# Reading a Nanobody Interface on a 4'-Phosphopantetheinyl Transferase Domain

The target was a 4'-phosphopantetheinyl transferase domain-containing protein from Agaricomycetes, and the binder was a nanobody.

Target sequence: MAILGIGVDLVNIPRITALLSRRDSQRFASRILSPDELALWQSIPLNRRVQFLAVRWGVKEAAYKAMFPVVRPTWKDLTYHGAKVADDGQWLKPSLTYRPPASSIPVIGRIHVSVSHDADYVYASVLVDGYS

Starting nanobody, the first parent sequence: QVQLQESGGGLVQPGGSLRLSCAASGSIQGFNNMGWYRQAPGKQREQVATIGSNGETIYADSVKGRFTISRDNAKNTVYLQMNSLKPEDTAVYYCNAFSITSGDGEIVSWGQGTQVTVSS

Computed backbone of the complex, before any changes:
Amino acid sequence: MAILGIGVDLVNIPRITALLSRRDSQRFASRILSPDELALWQSIPLNRRVQFLAVRWGVKEAAYKAMFPVVRPTWKDLTYHGAKVADDGQWLKPSLTYRPPASSIPVIGRIHVSVSHDADYVYASVLVDGYS
Amino acid sequence: QVQLQESGGGLVQPGGSLRLSCAASGSIQGFNNMGWYRQAPGKQREQVATIGSNGETIYADSVKGRFTISRDNAKNTVYLQMNSLKPEDTAVYYCNAFSITSGDGEIVSWGQGTQVTVSS
Repeated sequence: MAILGIGVDLVNIPRITALLSRRDSQRFASRILSPDELALWQSIPLNRRVQFLAVRWGVKEAAYKAMFPVVRPTWKDLTYHGAKVADDGQWLKPSLTYRPPASSIPVIGRIHVSVSHDADYVYASVLVDGYS
Repeated sequence: QVQLQESGGGLVQPGGSLRLSCAASGSIQGFNNMGWYRQAPGKQREQVATIGSNGETIYADSVKGRFTISRDNAKNTVYLQMNSLKPEDTAVYYCNAFSITSGDGEIVSWGQGTQVTVSS
């Protein structure tokens, strides 16, 4: 099994804050977030929304770098899920789902994602398997 | 899994007051933010007020000075005191609880909602 690509991105959270303060935050978030992500973003406290967006920004930038030039995903083609507990009590790892709008032959394998943050920064790493 | 029960809604005259309550039960460990949202017919749900475990509060501009959120940690209950009510405050009010897992998973739990109607 070959690796298609690896991408990383480092996001300065205050820079995202500045972008949101200069714009209609709802409109700006809707450009970055998939429909499922936007619904969740609207359901969380206002003071948590900037980090939510910074994480998805970083993950999607890293994903693009990992998939380019074979695949050129748009912001809304990608949905990030943080780690959570499933109904049966098992931990689910963070995941990234790629759903392009047009029908296509699958050209990539599994997508692996990891996120860390400390102080003002979010670090996102995405690794994409080759299709086999 | 956390379960949320709202109470205190009803019909009130303009200028009146109501106090909403949201009792949390079940697996509430790790839920550190609770809040009130509202949705009027034909409108999107909007955040009204939130309160963190440290007591930090955030209010929508439309309710500042009229509404007060508070929590009783011993009862795992959050309150919304609504004063000087206006017809435009008419909506279904929802409580929610929010937490972030160690892996940055966002967990949101919603109550079923309680109707607040302000009319003369």

Every verdict on binding below came from a computer's prediction of the interface, and the structures were computed too; nothing was measured. Residues are numbered sequentially along each chain.

## Along CDR3

We began with N96L. In the parent sequence, the binder's N96 used its side chain to hydrogen-bond to the backbone of the target's S43. For this variant, predicted affinity for the target fell sharply relative to the parent sequence, which stayed in place. The model no longer settled on a trustworthy arrangement of the two proteins. Leucine is nonpolar and cannot make that hydrogen bond, which probably explains much of the loss.

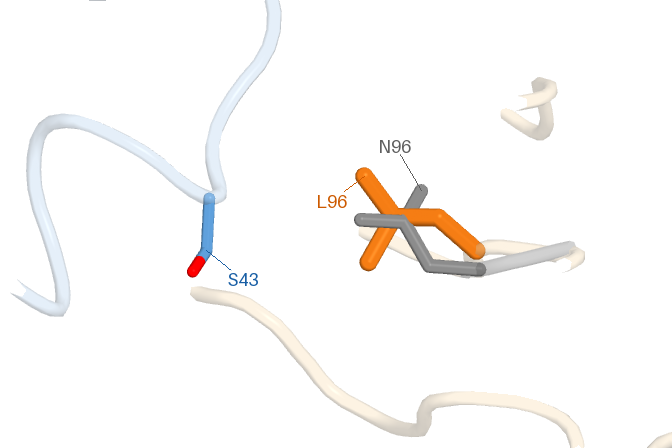
Close-up of N96L laid onto the earlier design's pose, with the target's S43; the old side chain is gray, the new one orange and the target blue. Throughout, dashed lines are the polar contacts of just the one model drawn; the text follows the consensus of the predictions, so the two can differ.

Next came E106D. The binder's E106 packed against the target's L40 and F52 and formed a salt bridge with R56. The change kept the negative charge but shortened the side chain. Model output for E106D was strongly impaired binding to the target, so E106 stayed. No reliable contacts could be read from the new model. Charge alone was apparently not enough here; the shorter acid may have reached R56 less well.

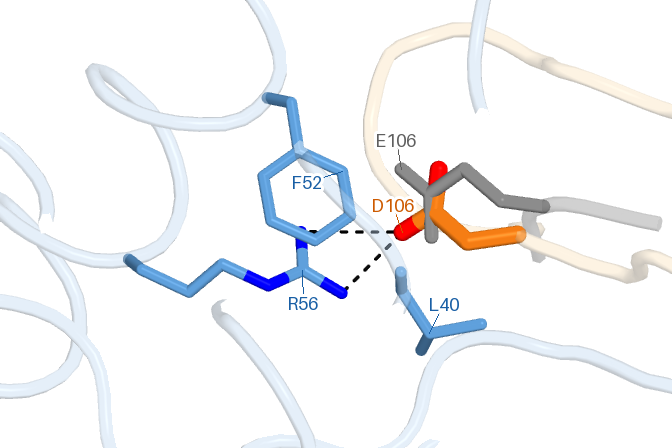
Close-up of E106D with the target's L40, F52 and R56.

D104E made the opposite move, lengthening an acid. The binder's D104 hydrogen-bonded to the target's H117. The prediction for D104E was a much worse binder, and the parent sequence was kept. The modelled complex was too uncertain to show what replaced the H117 contact. Since the charge was unchanged, the extra length is the likelier problem.

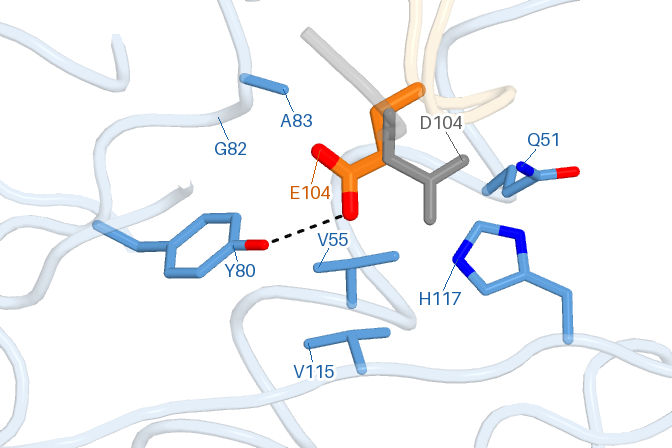
Close-up of D104E with the target's Q51, V55, Y80, G82, A83, V115 and H117.

V108A trimmed a hydrophobic side chain. The binder's V108 sat against the target's L40 and S43. The predicted affinity class for V108A was badly compromised, and valine was retained. Again the model gave no dependable placement. Alanine is smaller and offers less nonpolar surface, so lost packing is a reasonable inference.

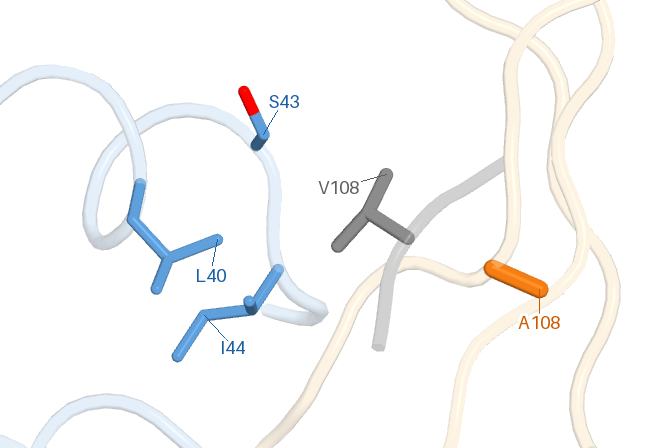
Close-up of V108A laid onto the earlier design's pose, with the target's L40, S43 and I44.

## CDR1, and back into CDR3

N33R moved us to CDR1, where the binder's N33 rested on the target's P45. The change put a long, positively charged side chain in place of a compact polar one. When N33R was modeled, the complex with the target was predicted to be heavily destabilized, so the parent sequence carried on unchanged. The interface could not be placed with confidence. Arginine's added bulk was probably hard to fit against P45.

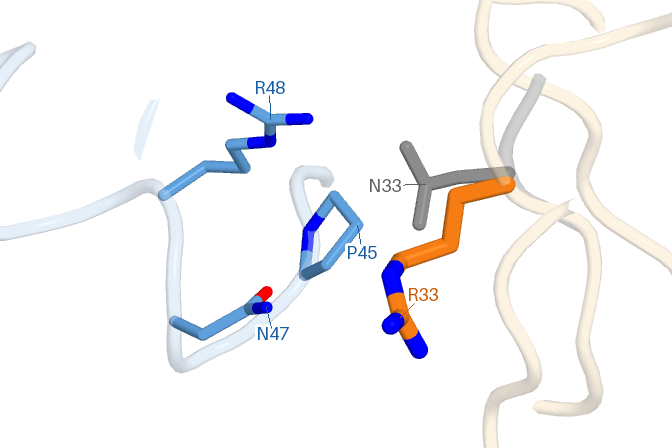
Close-up of N33R laid onto the earlier design's pose, with the target's P45, N47 and R48.

Back in CDR3, G105M gave a side chain to a residue that had none. The binder's G105 paired with the target's A83 through a hydrogen bond, backbone to backbone. Incorporating G105M was predicted to reduce affinity greatly, and glycine stayed. The model lost its grip on how the partners met. A backbone contact does not depend on the side chain directly, but methionine's bulk may have kept the chains from coming close enough.

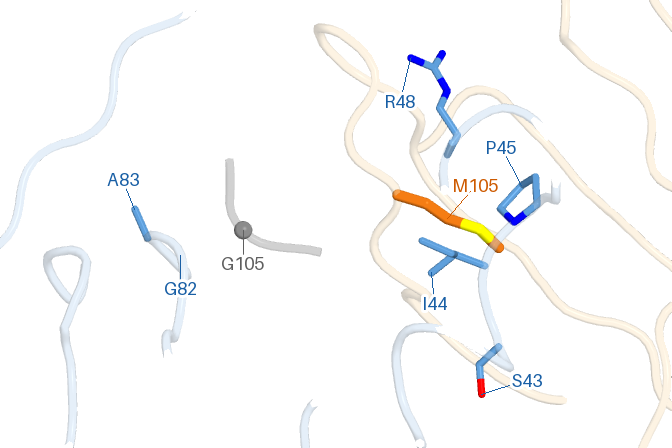
Close-up of G105M laid onto the earlier design's pose, with the target's S43, I44, P45, R48, G82 and A83.

D104F returned to the residue that hydrogen-bonded to the target's H117, this time swapping the acid for a large aromatic ring. For this variant, affinity was predicted to fall steeply relative to the parent sequence, which was not replaced. No believable set of contacts emerged. Phenylalanine has neither the charge nor the hydrogen-bonding ability of aspartate, so the link to H117 had no obvious substitute.

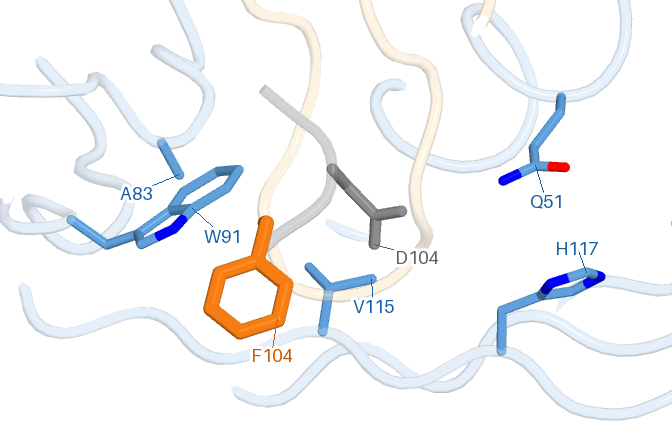
Close-up of D104F with the target's Q51, A83, W91, V115 and H117.

V108H revisited the valine that packed on the target's L40 and S43, this time with a larger, polar ring. Model output for V108H was severely impaired binding, and valine remained. The predicted interface was too unsure to interpret. Histidine differs from valine in both size and polarity; taken with the alanine result, this suggests a spot suited to a modest nonpolar side chain.

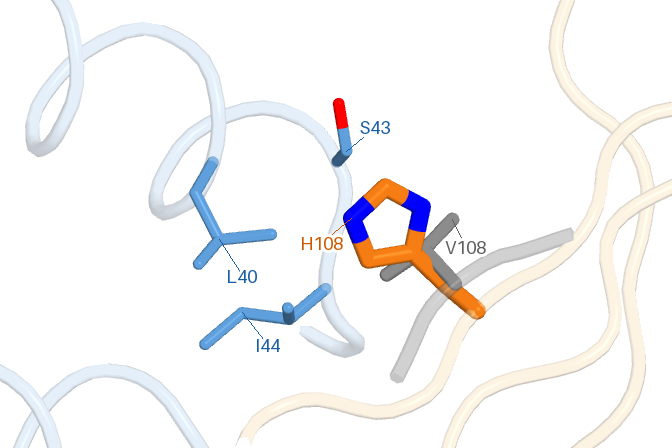
Close-up of V108H laid onto the earlier design's pose, with the target's L40, S43 and I44.

D104N was the subtlest change at that position: nearly the same shape as aspartate, still able to hydrogen-bond, but uncharged. Would the contact with the target's H117 survive? The prediction was a far worse binder, and D104 was kept. The model could not commit to a pose, so the fate of the bond is unclear. The lost negative charge is the most likely cause.

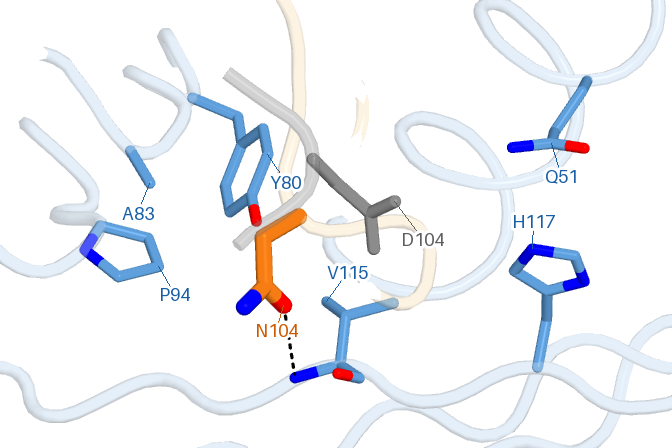
Close-up of D104N with the target's Q51, Y80, A83, P94, V115 and H117.

G105Y put a large aromatic side chain where the binder's glycine made its backbone pairing with the target's A83. The predicted affinity class for G105Y was severely compromised, leaving the parent sequence as it was. The contacts dissolved into uncertainty. As with methionine, crowding seems the simplest reading.

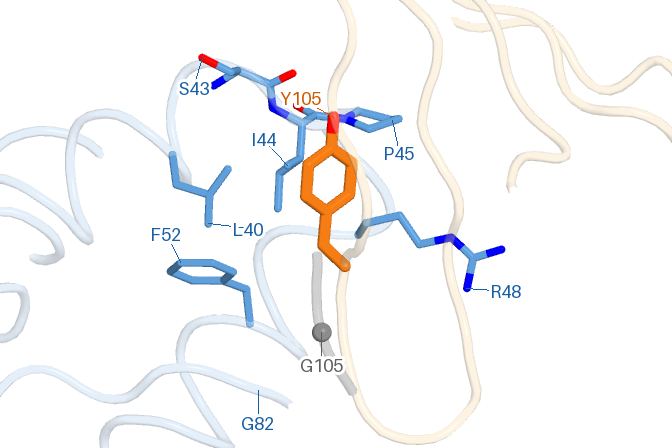
Close-up of G105Y laid onto the earlier design's pose, with the target's L40, S43, I44, P45, R48, F52 and G82.

## The patch around P45 and R48

T50I turned to CDR2. The binder's T50 packed on the target's P45, and the change exchanged its hydroxyl for a bulkier, wholly nonpolar side chain. When T50I was modeled, the complex was predicted to be strongly destabilized, and threonine stayed. The resulting pose was not reliable. The single packing contact does not explain so large a drop; the added bulk is only a possible cause.

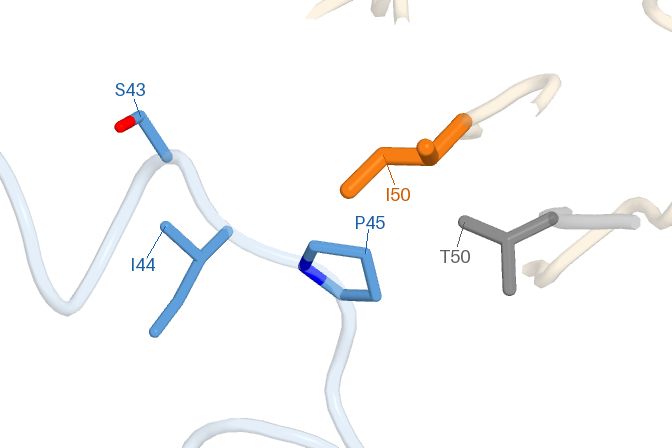
Close-up of T50I with the target's S43, I44 and P45.

F98Y added one hydroxyl to a CDR3 ring that lay against the target's I44, P45 and R48. Incorporating F98Y was predicted to boost affinity, and the variant became the new parent sequence. The tyrosine kept all three neighbors. Elsewhere, the backbone of the binder's G103 gained a hydrogen bond to the target's Y80, while G105 lost its pairing with A83. Tyrosine preserves the aromatic surface, but these contacts do not show clearly why it did better.

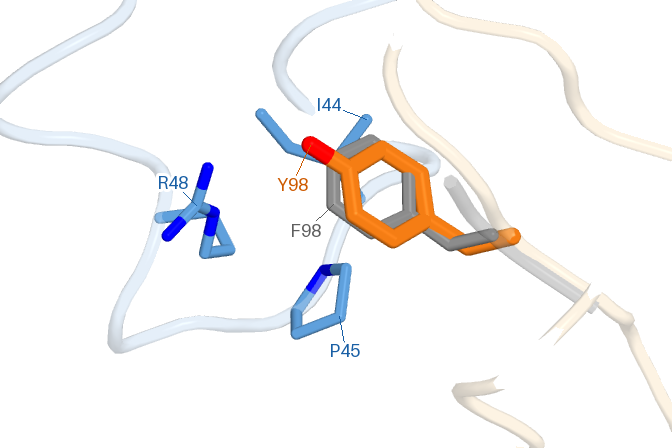
Close-up of F98Y with the target's I44, P45 and R48.

G52E placed an acid in CDR2, where the binder's glycine had no steady contact with the target. For this variant, predicted affinity rose relative to the parent sequence, and E52 was carried forward. The new side chain hydrogen-bonded to the target's N47 and formed a salt bridge with R48, while T50 lost its packing on P45. Attraction between opposite charges probably outweighed that loss.

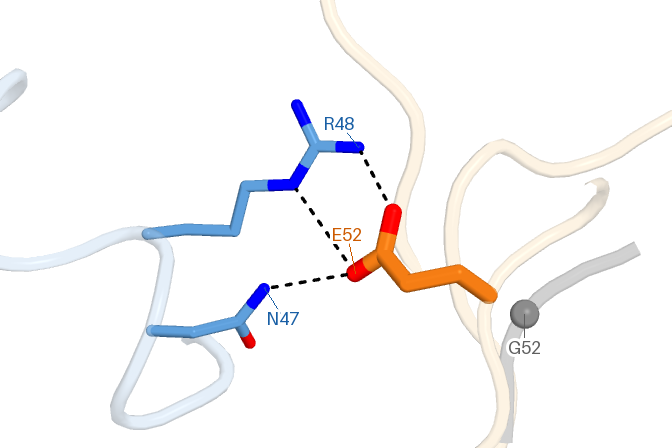
Close-up of G52E with the target's N47 and R48.

Y98Q then tested the ring itself. The binder's Y98 packed on the target's I44, P45 and R48; glutamine is polar but has no ring. Model output for Y98Q was drastically impaired binding, and tyrosine was kept. No firm interface was left to inspect. The missing aromatic surface is the likely reason, since phenylalanine and tyrosine had both held this patch.

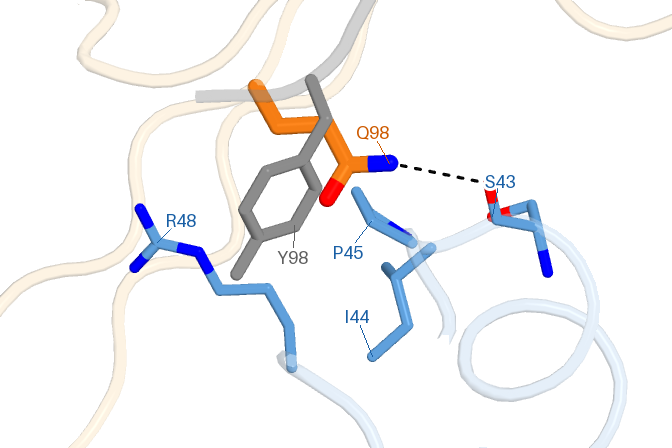
Close-up of Y98Q with the target's S43, I44, P45 and R48.

## Charge and glycine in CDR3

E106K reversed a charge. In the current parent sequence, the binder's E106 packed on the target's L40 and F52, formed a salt bridge with R56, and made a backbone hydrogen bond to K84. The prediction for E106K was a much worse binder, so glutamate stayed. The model offered no settled arrangement. Lysine would bring positive charge toward positively charged R56, and repulsion is a natural inference.

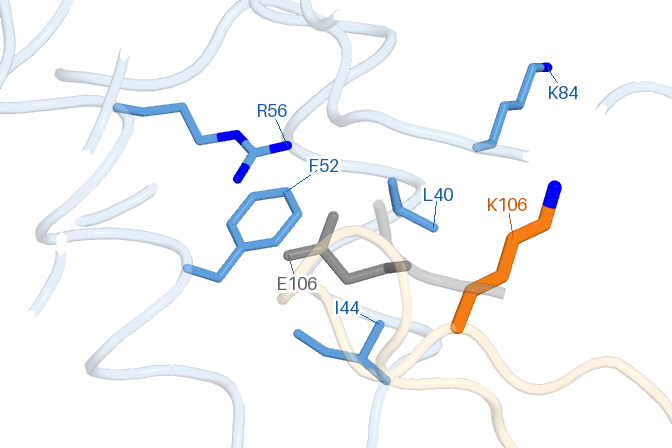
Close-up of E106K with the target's L40, I44, F52, R56 and K84.

G103F filled a second glycine position with a bulky ring. The binder's G103 paired backbone to backbone with the target's A83. The predicted affinity class was deeply compromised, and G103 was retained. This time the model did show contacts: F103 packed on the target's P94 and V108 reached I44, but the backbone pairing with A83 disappeared, as did T101's side-chain hydrogen bond to A83's backbone. The new packing apparently did not repay those losses.

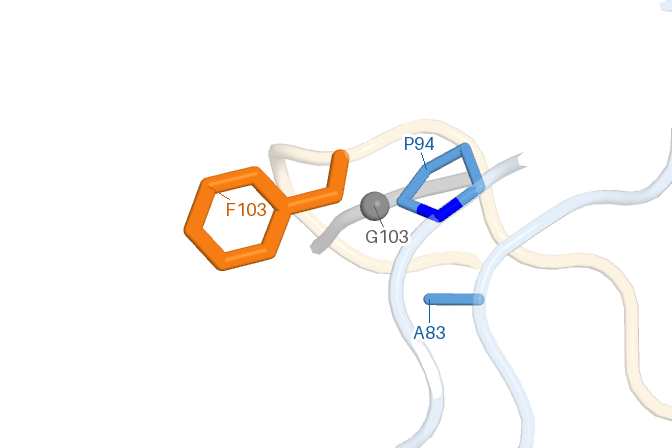
Close-up of G103F with the target's A83 and P94.

## The face near R48

N32D introduced a negative charge in CDR1, where the binder's N32 only grazed the target's R48. When N32D was modeled, the complex was predicted to be stabilized, and D32 joined the parent sequence. The aspartate still made only slight contact with R48, while the binder's D104 gained packing on V55. A favorable charge effect near R48 is plausible, though the contacts alone do not prove it.

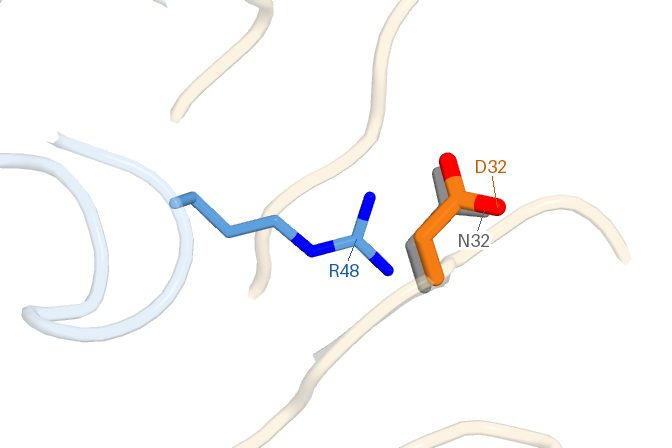
Close-up of N32D with the target's R48.

E52Q removed the charge from the CDR2 glutamate that hydrogen-bonded to the target's N47 and formed a salt bridge with R48. Incorporating E52Q was predicted to reduce affinity severely, and E52 stayed. The partners' placement became unreliable. Glutamine is similar in size and can still hydrogen-bond, so the lost charge is the likeliest culprit.

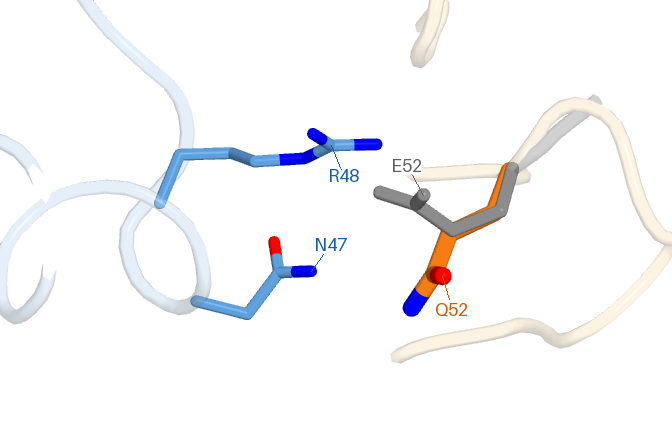
Close-up of E52Q laid onto the earlier design's pose, with the target's N47 and R48.

## The design that emerged

The best design combined F98Y, G52E and N32D, and was predicted to bind far better than the starting nanobody.

Final nanobody: QVQLQESGGGLVQPGGSLRLSCAASGSIQGFDNMGWYRQAPGKQREQVATIESNGETIYADSVKGRFTISRDNAKNTVYLQMNSLKPEDTAVYYCNAYSITSGDGEIVSWGQGTQVTVSS

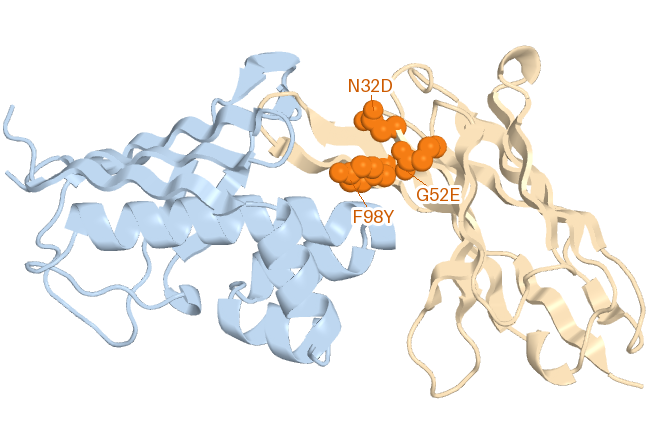
The whole final complex, with the target pale blue, the binder pale orange and the side chains that differ from the start shown as orange spheres.

## What this target wants from a binder

The predictions favored negative charge facing the target's basic residues: glutamate at 52 for R48 and glutamate at 106 for R56. Aspartate at 32 also helped, though its mechanism is less clear. At 104, they favored aspartate beside H117; a longer acid, a neutral amide and an aromatic ring all fared badly.

Position 98 called for an aromatic ring over I44, P45 and R48, with tyrosine preferred to phenylalanine. Valine suited 108, and asparagine suited 96, where it held S43's backbone. Glycine was favored at 103, beside A83, and at 105, although 105 was tested only before its own pairing with A83 vanished from the model. Asparagine at 33 and threonine at 50 were also best left alone, for reasons less certain.

What the predictions warned against was bulk at the CDR3 glycines, positive charge at 106, and loss of charge at 52 or 104. Many of the failed variants had no dependable modelled pose, so their explanations remain inferences.